# Shaping a minibinder against a tail assembly chaperone

A tryptophan, the only one in the target chain, sits among the hydrophobic and charged side chains of this binding site. The target is a tail assembly chaperone from the Terrabacteria group, possibly just one domain of it, and its partner is a 67-residue minibinder. Every structure and binding outcome described here is predicted by computer, and none comes from an experiment.

Target sequence: MNKLTFDTGLKTYTINEACEVRFNPTDSTFVRRLYEAFDALEKKQDTYREEVEKLSEPEKILAFADARDAEMRGVIDGLLGDSVCSSLFGNMNVYALADGLPAWCNLMLAIFAEVDASMSKEQKLTNPRIKKYMEKYKR

Starting binder: GIFLRIKLPALRLVVWIRLALVRSQIRAAEGDKKRRKKLKAEEARLEGQLADLDAAHAEDARERARQ

Modelled complex:
Amino acid sequence: MNKLTFDTGLKTYTINEACEVRFNPTDSTFVRRLYEAFDALEKKQDTYREEVEKLSEPEKILAFADARDAEMRGVIDGLLGDSVCSSLFGNMNVYALADGLPAWCNLMLAIFAEVDASMSKEQKLTNPRIKKYMEKYKR
Amino acid sequence: GIFLRIKLPALRLVVWIRLALVRSQIRAAEGDKKRRKKLKAEEARLEGQLADLDAAHAEDARERARQ
């Protein structure tokens, strides 16, 4: 059996020493999925406001909070891999605050920061290749 | 950009839930004048935070419409 190998650019990230996620941070399909997931959240805001404003019982309000937690866990696990939220947050509601933001926001902001940094890094590697190819075709 | 599109919806949800809980506590504290006063001060603070978040959301929406 003959074997072929090549570099896909998929990178493995260890998060808070608690889990590993794997993606290519320059993959435009992955980046589009990130944007689409959070655009959907923004579009649900009016519905969420109407729903929670009608609730007066503490148990129902807390159930609403649990539903938002479960929904966001589904979004993040869909983007990053099964069980990511359980590994990172345990039983903590992902909207619990850390440094003034919901904890899940801190995670996703770190993912976006890595995407941005990796794109800049890869562009620095692509530029020398283009220059070298141009030199070969100049006569 | 994307940071505001994550932060603003997330913080608004936190404030909406907290505000609902405070309002429930105000109703449950009928007859406790001192506790109701403290809870109504917290309600006002949360309403101010929500107004700030709504203003930021409106500004972000105007910025995106110009692009």

The binder's first helix makes most of the contacts, including those with that tryptophan, W104. Its second helix reaches target E42 and R49. Each mutant is compared with the template, meaning the best design so far.

## H57N

May I ask whether H57N is bad news for binding?

Prediction: No, neither good nor bad, so the template stays. H57, on the binder's second helix, rests against target E42, while asparagine only grazes it. That contact seems to contribute little.

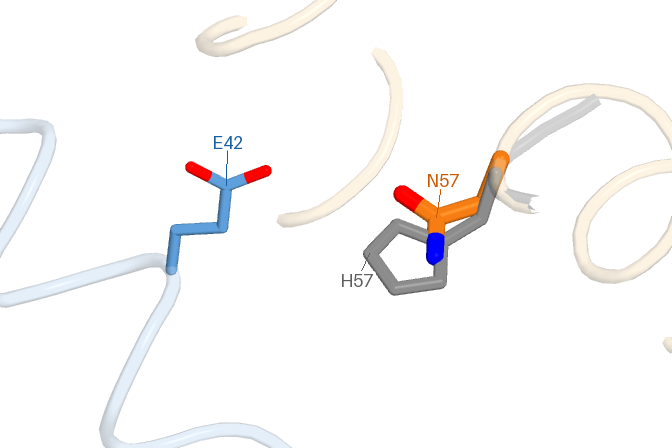
H57N beside target E42, with the old side chain in gray, the new one in orange and target residues in blue. Dashes in these pictures mark polar contacts in a single prediction; some don't hold up in repeat predictions, and the text doesn't count them.

## A20F

How's binding affected by A20F?

Prediction: Negatively, and by a wide margin. The binder's A20 sits against target I61. With phenylalanine there, the complex cannot be modelled with confidence, so the new contacts are unknown. A ring may simply be too large for a space that suits a methyl group, and alanine is kept.

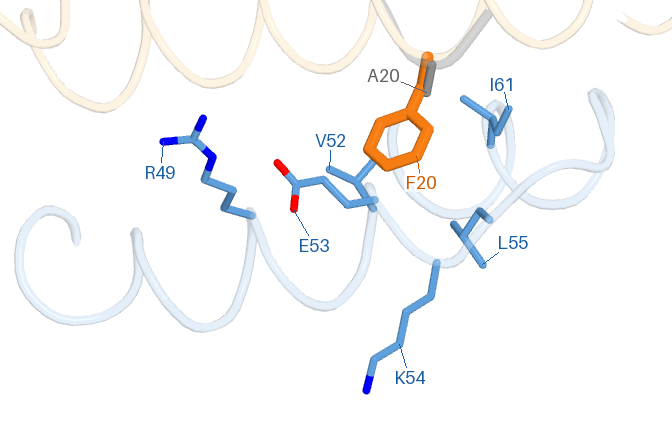
A20F laid onto the template's pose, near target R49, V52, L55 and I61.

## W16S

What effect does W16S have on affinity for the target?

Prediction: No discernible effect, and the change is not adopted. The binder's W16 spreads over target Q45, Y48, R49 and V52, whereas serine makes a hydrogen bond to R49. Elsewhere, binder R12 gains a salt bridge to target D46 and binder L50 meets target R49, while packing on target L41 and L97 is lost. The gains may offset the missing ring.

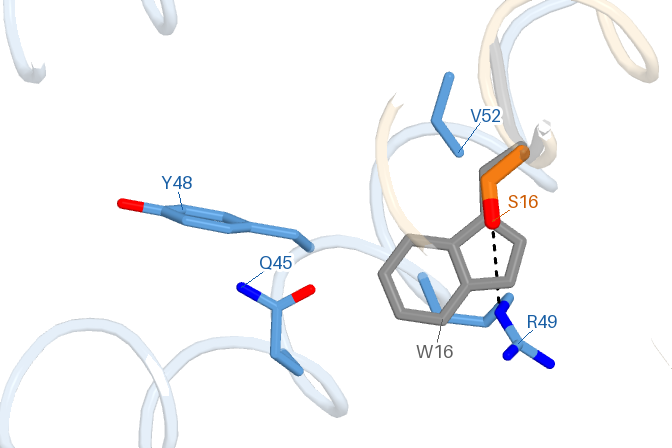
W16S with target Q45, Y48, R49 and V52.

## L13R

Is L13R bad news for binding?

Prediction: Yes, very bad news, and it is dropped. The binder's L13 nestles among target Y48, F64, R68 and Y95. Arginine forms a salt bridge with target E71 and a hydrogen bond to Y95, but loses F64 and brings its positive charge close to R68. Repulsion and the cost of burying a charge probably outweigh the new polar bonds.

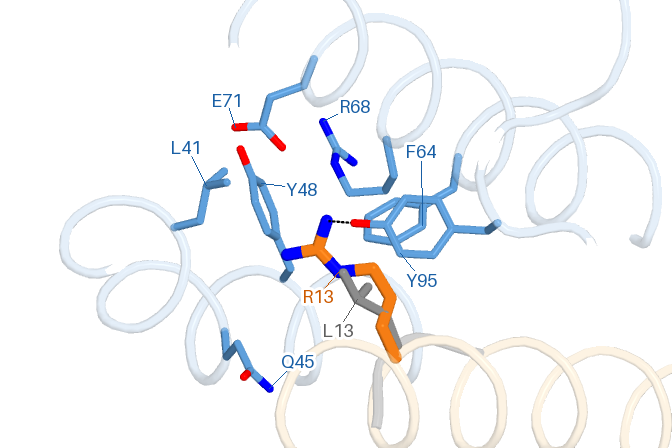
L13R among target Y48, F64, R68, E71 and Y95.

## L13M

How does binding respond to L13M?

Prediction: Positively, and this mutant becomes the template. Methionine touches the same target residues as leucine, Y48, F64, R68 and Y95, while binder P9 loses its packing on target L41 and E42. These contacts do not explain the gain. Perhaps the flexible, unbranched side chain settles more comfortably among the aromatic rings.

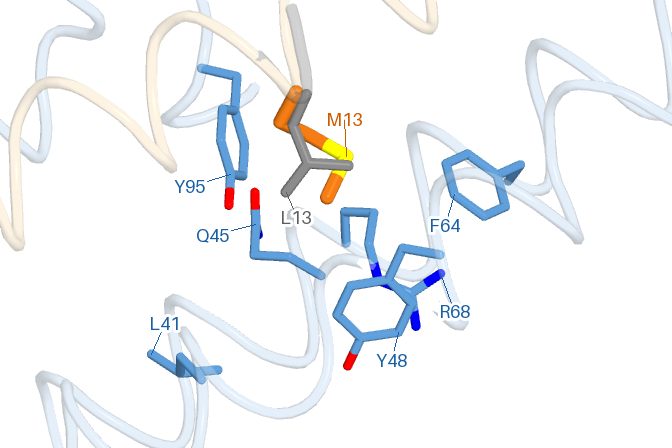
L13M among target Y48, F64, R68 and Y95.

## L21Q

What does L21Q do to affinity?

Prediction: Nothing discernible, so leucine stays. The binder's L21 lies against target I61 and L62, which glutamine only brushes. Binder R5 also loses its salt bridges to target D39 and E42, and binder I6 leaves target F38. Close hydrophobic packing at position 21 appears dispensable.

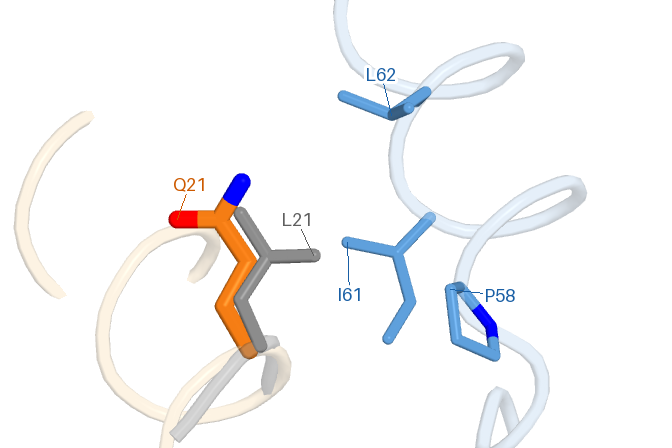
L21Q near target P58, I61 and L62.

## R27Q

Would R27Q be bad news for binding?

Prediction: No, neither good nor bad, and the template is unchanged. At one end of the interface, binder R27 leans on the target loop residue S56 and donates a hydrogen bond to its backbone. Glutamine hardly reaches it. The bond may be worth little because water can readily replace it at such an edge.

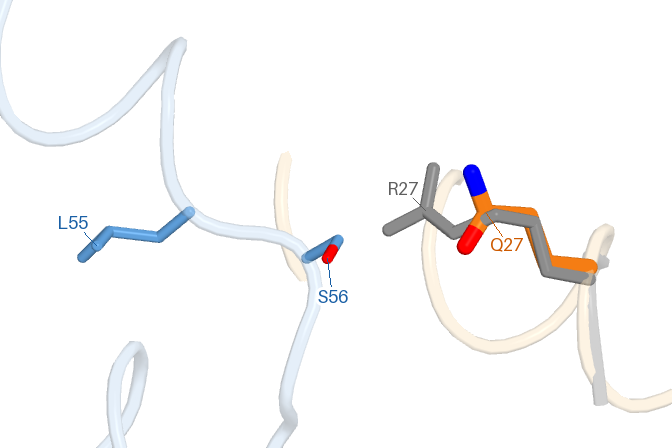
R27Q beside target L55 and S56.

## W16K

How's binding affected by W16K?

Prediction: Very negatively, so tryptophan is retained. Lysine exchanges the ring's broad packing for hydrogen bonds to the side chain and backbone of target Q45, and still lies against target R49. Binder L21 also loses target L62. Since serine is tolerated here, losing the ring is an unlikely cause by itself. A likelier one is the added positive charge beside target R49, which already has binder R12 nearby.

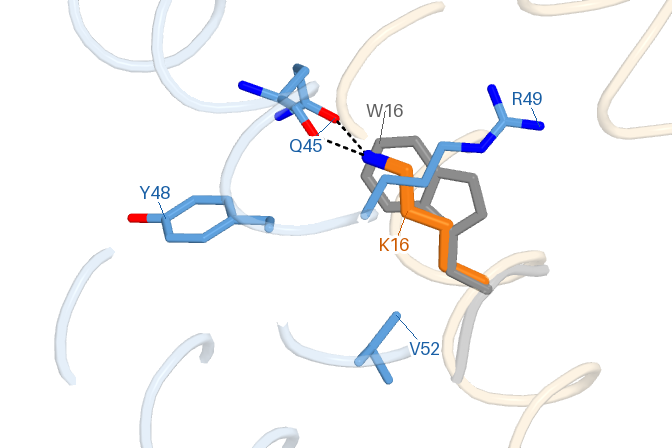
W16K with target Q45, Y48, R49 and V52.

## A10M

What is the effect of A10M on affinity?

Prediction: Affinity decreases sharply, and the change is discarded. The binder's A10 tucks against target P102 and W104, while methionine touches W104 and C105. Binder R5 loses its salt bridges to target D39 and E42, and binder I6 loses target F38. Those same losses are harmless in L21Q, so crowding beside the target's tryptophan is the more plausible explanation.

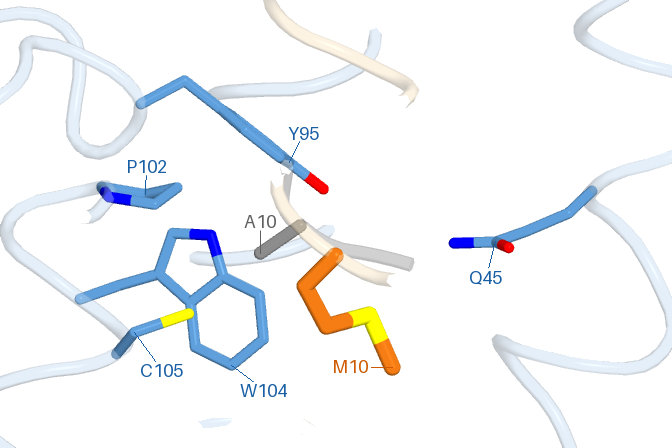
A10M near target Y95, P102, W104 and C105.

## W16E

May I ask whether W16E is bad news for binding?

Prediction: No, neither good nor bad, so the template stands. Glutamate gives up most of the tryptophan's packing but stays against target R49 and forms a salt bridge with it. Binder F3, A10 and R12 gain contacts with target F112, C105 and Q45, respectively. The contrast with lysine supports the idea that the sign of the charge matters here.

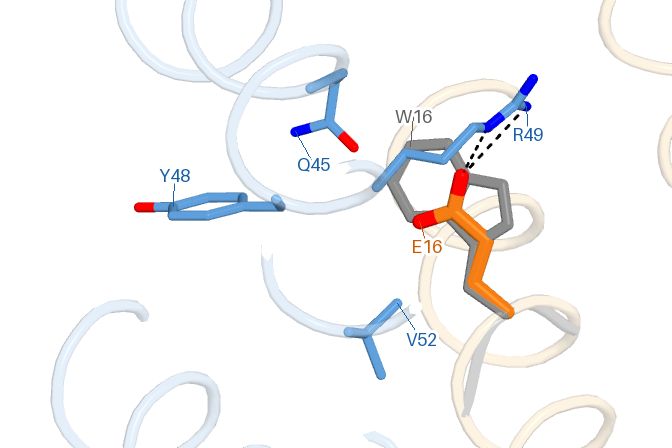
W16E with target Q45, Y48, R49 and V52.

## W16Y

How is binding affected by W16Y?

Prediction: It isn't, really, and tryptophan stays. Of the target residues that the larger ring covers, tyrosine keeps only R49. Binder P9 regains target L41 and E42, binder A10 gains target C105, and binder V14 loses target Y95. Once again, broad coverage from position 16 looks optional.

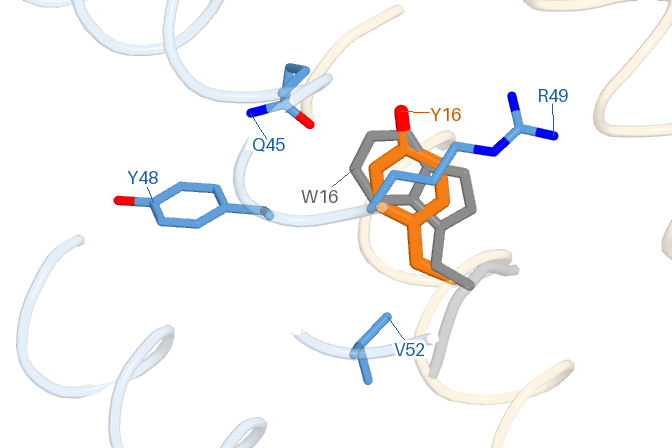
W16Y with target Q45, Y48, R49 and V52.

## H57K

What effect does H57K have on affinity?

Prediction: No discernible effect, so it is not carried forward. In this template, binder H57 only skims target E42. Lysine could in principle pair with that glutamate, but it finds no lasting partner, and the salt bridge from binder D54 to target R49 disappears. These second-helix contacts seem to be of minor importance.

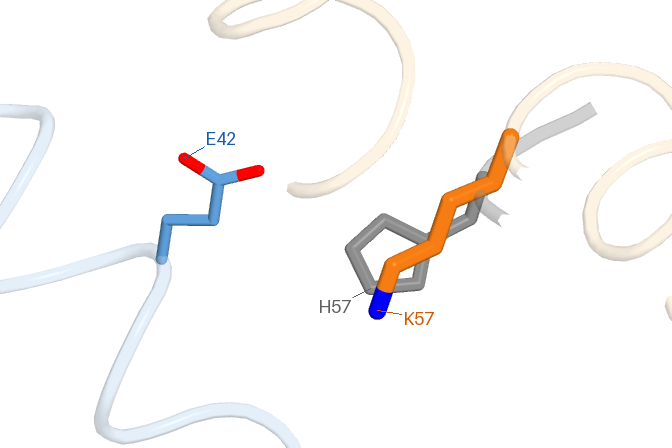
H57K beside target E42.

## F3V

Is F3V bad news for binding?

Prediction: No, nor is it good news, and phenylalanine remains. Near the start of the binder's first helix, F3 rests on target L109, and valine does the same. A smaller hydrophobic side chain is apparently enough for this contact.

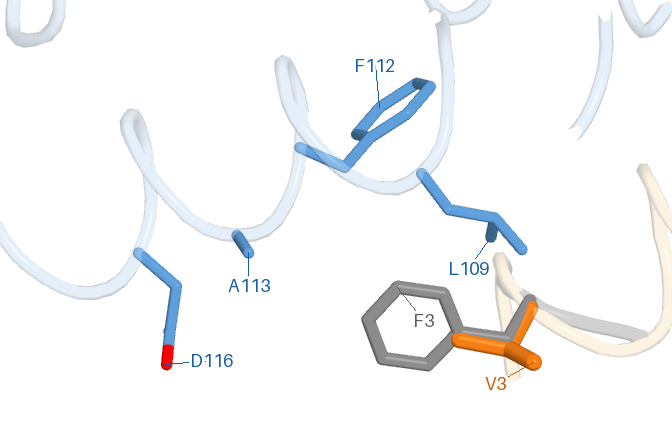
F3V near target L109, F112, A113 and D116.

## R27A

How's binding affected by R27A?

Prediction: It isn't, to any clear degree, and the template is kept. Alanine gives up both the packing on target S56 and the hydrogen bond to its backbone, with no stable contact in their place. Together with R27Q, this suggests that the binder does not depend on position 27 gripping the loop.

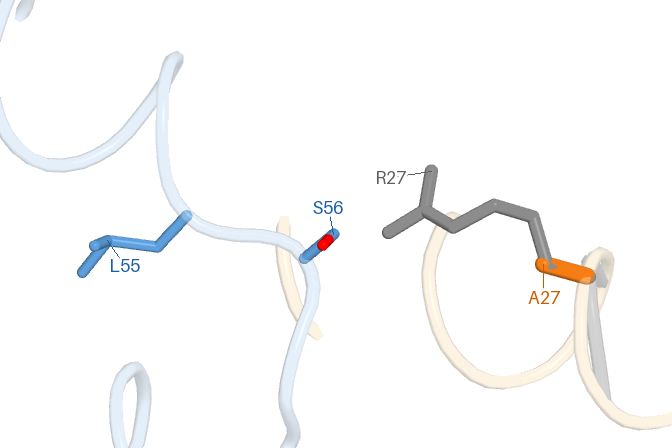
R27A beside target L55 and S56.

## A10N

What does A10N do to affinity?

Prediction: Affinity decreases greatly, so alanine stays. Asparagine hydrogen-bonds to target Y95 and presses on Y95, W104 and C105, but lacks alanine's contact with P102. Binder I6 also loses target F38. A polar and a hydrophobic replacement both fare badly at position 10, which points to size as the shared problem. Burying an amide may add to the cost.

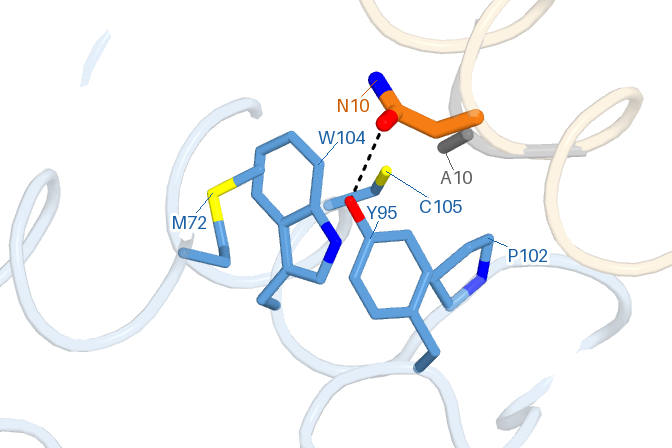
A10N among target M72, Y95, P102, W104 and C105.

## M13V

Would M13V be bad news for binding?

Prediction: No, neither good nor bad, and methionine is retained. Valine keeps target Y48, R68 and Y95 but falls short of F64. Binder P9, L11 and R12 gain contacts with target L41, P102 and Q45, respectively, while binder R5 loses its salt bridge to target E42. Small adjustments along the helix may compensate for the shorter side chain.

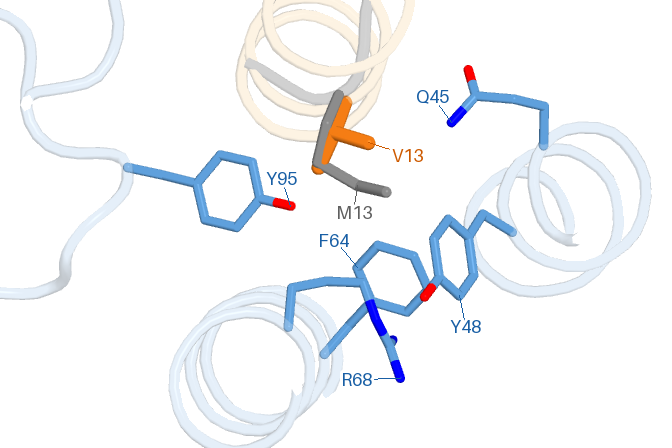
M13V among target Y48, F64, R68 and Y95.

## P9F

How does binding respond to P9F?

Prediction: Positively, and the mutant, which also carries L13M, becomes the template. Binder P9 rests only on target Q45, whereas phenylalanine reaches L41, E42, Q45, Y48 and W104. Binder F3 also gains target F112 and A113, though binder V14 loses target Y95. The ring probably fills a hollow that proline leaves empty. Removing proline, which cannot donate a backbone hydrogen bond, may also steady the helix, and this mutant cannot separate the two effects.

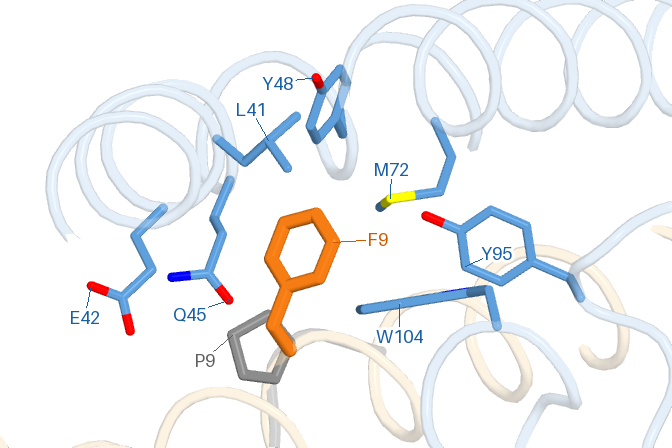
P9F among target L41, E42, Q45, Y48 and W104.

## M13F

What is the effect of M13F on affinity?

Prediction: Affinity decreases steeply, and methionine stays. Phenylalanine keeps target R68 and Y95 but loses Y48 and F64. Binder F9 gains target M72 and a backbone hydrogen bond to Q45, yet also leaves Y48, while binder I6 and I17 lose target F38 and A65, respectively. A rigid ring seems to fit poorly here, at least with F9 one helical turn away.

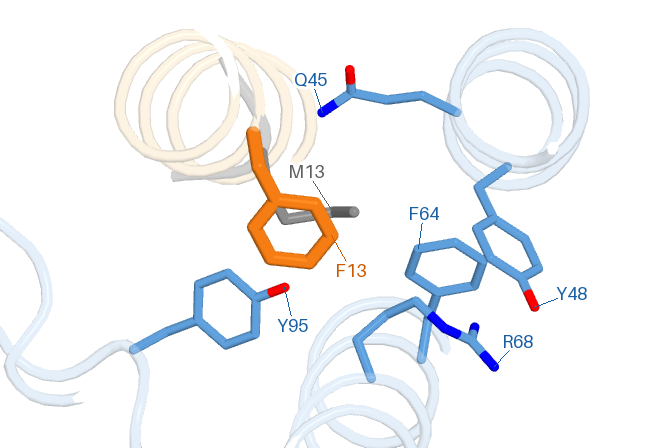
M13F among target Y48, F64, R68 and Y95.

## The resulting design

The best design overall is P9F/L13M, which is predicted to bind far better than the starting binder.

Final sequence: GIFLRIKLFALRMVVWIRLALVRSQIRAAEGDKKRRKKLKAEEARLEGQLADLDAAHAEDARERARQ

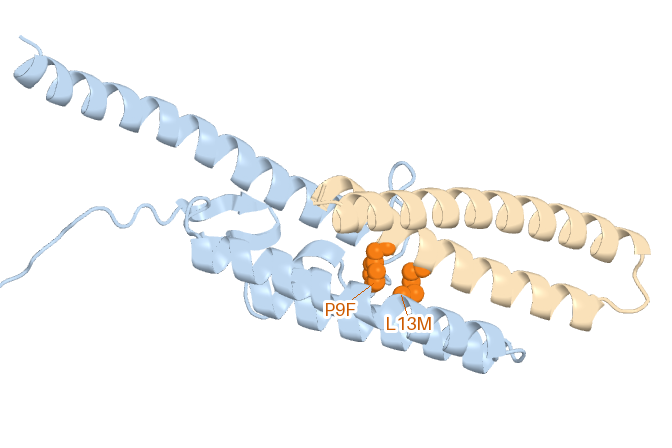
The whole final complex, with the target in pale blue, the binder in pale orange and the P9F/L13M side chains as orange spheres.

## What does this target want from a binder?

The predictions favor a helix with a closely fitted hydrophobic face, centred on binder positions 9, 10 and 13. At position 9 they prefer phenylalanine to proline, with the ring reaching target L41, Y48 and W104. At position 10, also against target W104, they favor a small alanine. At position 13 they favor a nonaromatic hydrophobic side chain: methionine improves on leucine, and valine does about as well as methionine. Binder I2, I6, V14 and I17 extend this face in the modelled complex, though their importance is untested.

The predictions are more relaxed about binder positions 3, 21, 27 and 57, where the changes tried make little difference. Position 16 accepts tryptophan, tyrosine, serine or glutamate.

They argue against added bulk at binder position 10, phenylalanine at 20 or (alongside F9) at 13, and positive charge at 13 or 16, close to target R68 and R49. Several of the poorest mutants gain hydrogen bonds, so predicted binding here appears to depend more on fitting shape and compatible charge than on extra polar contacts.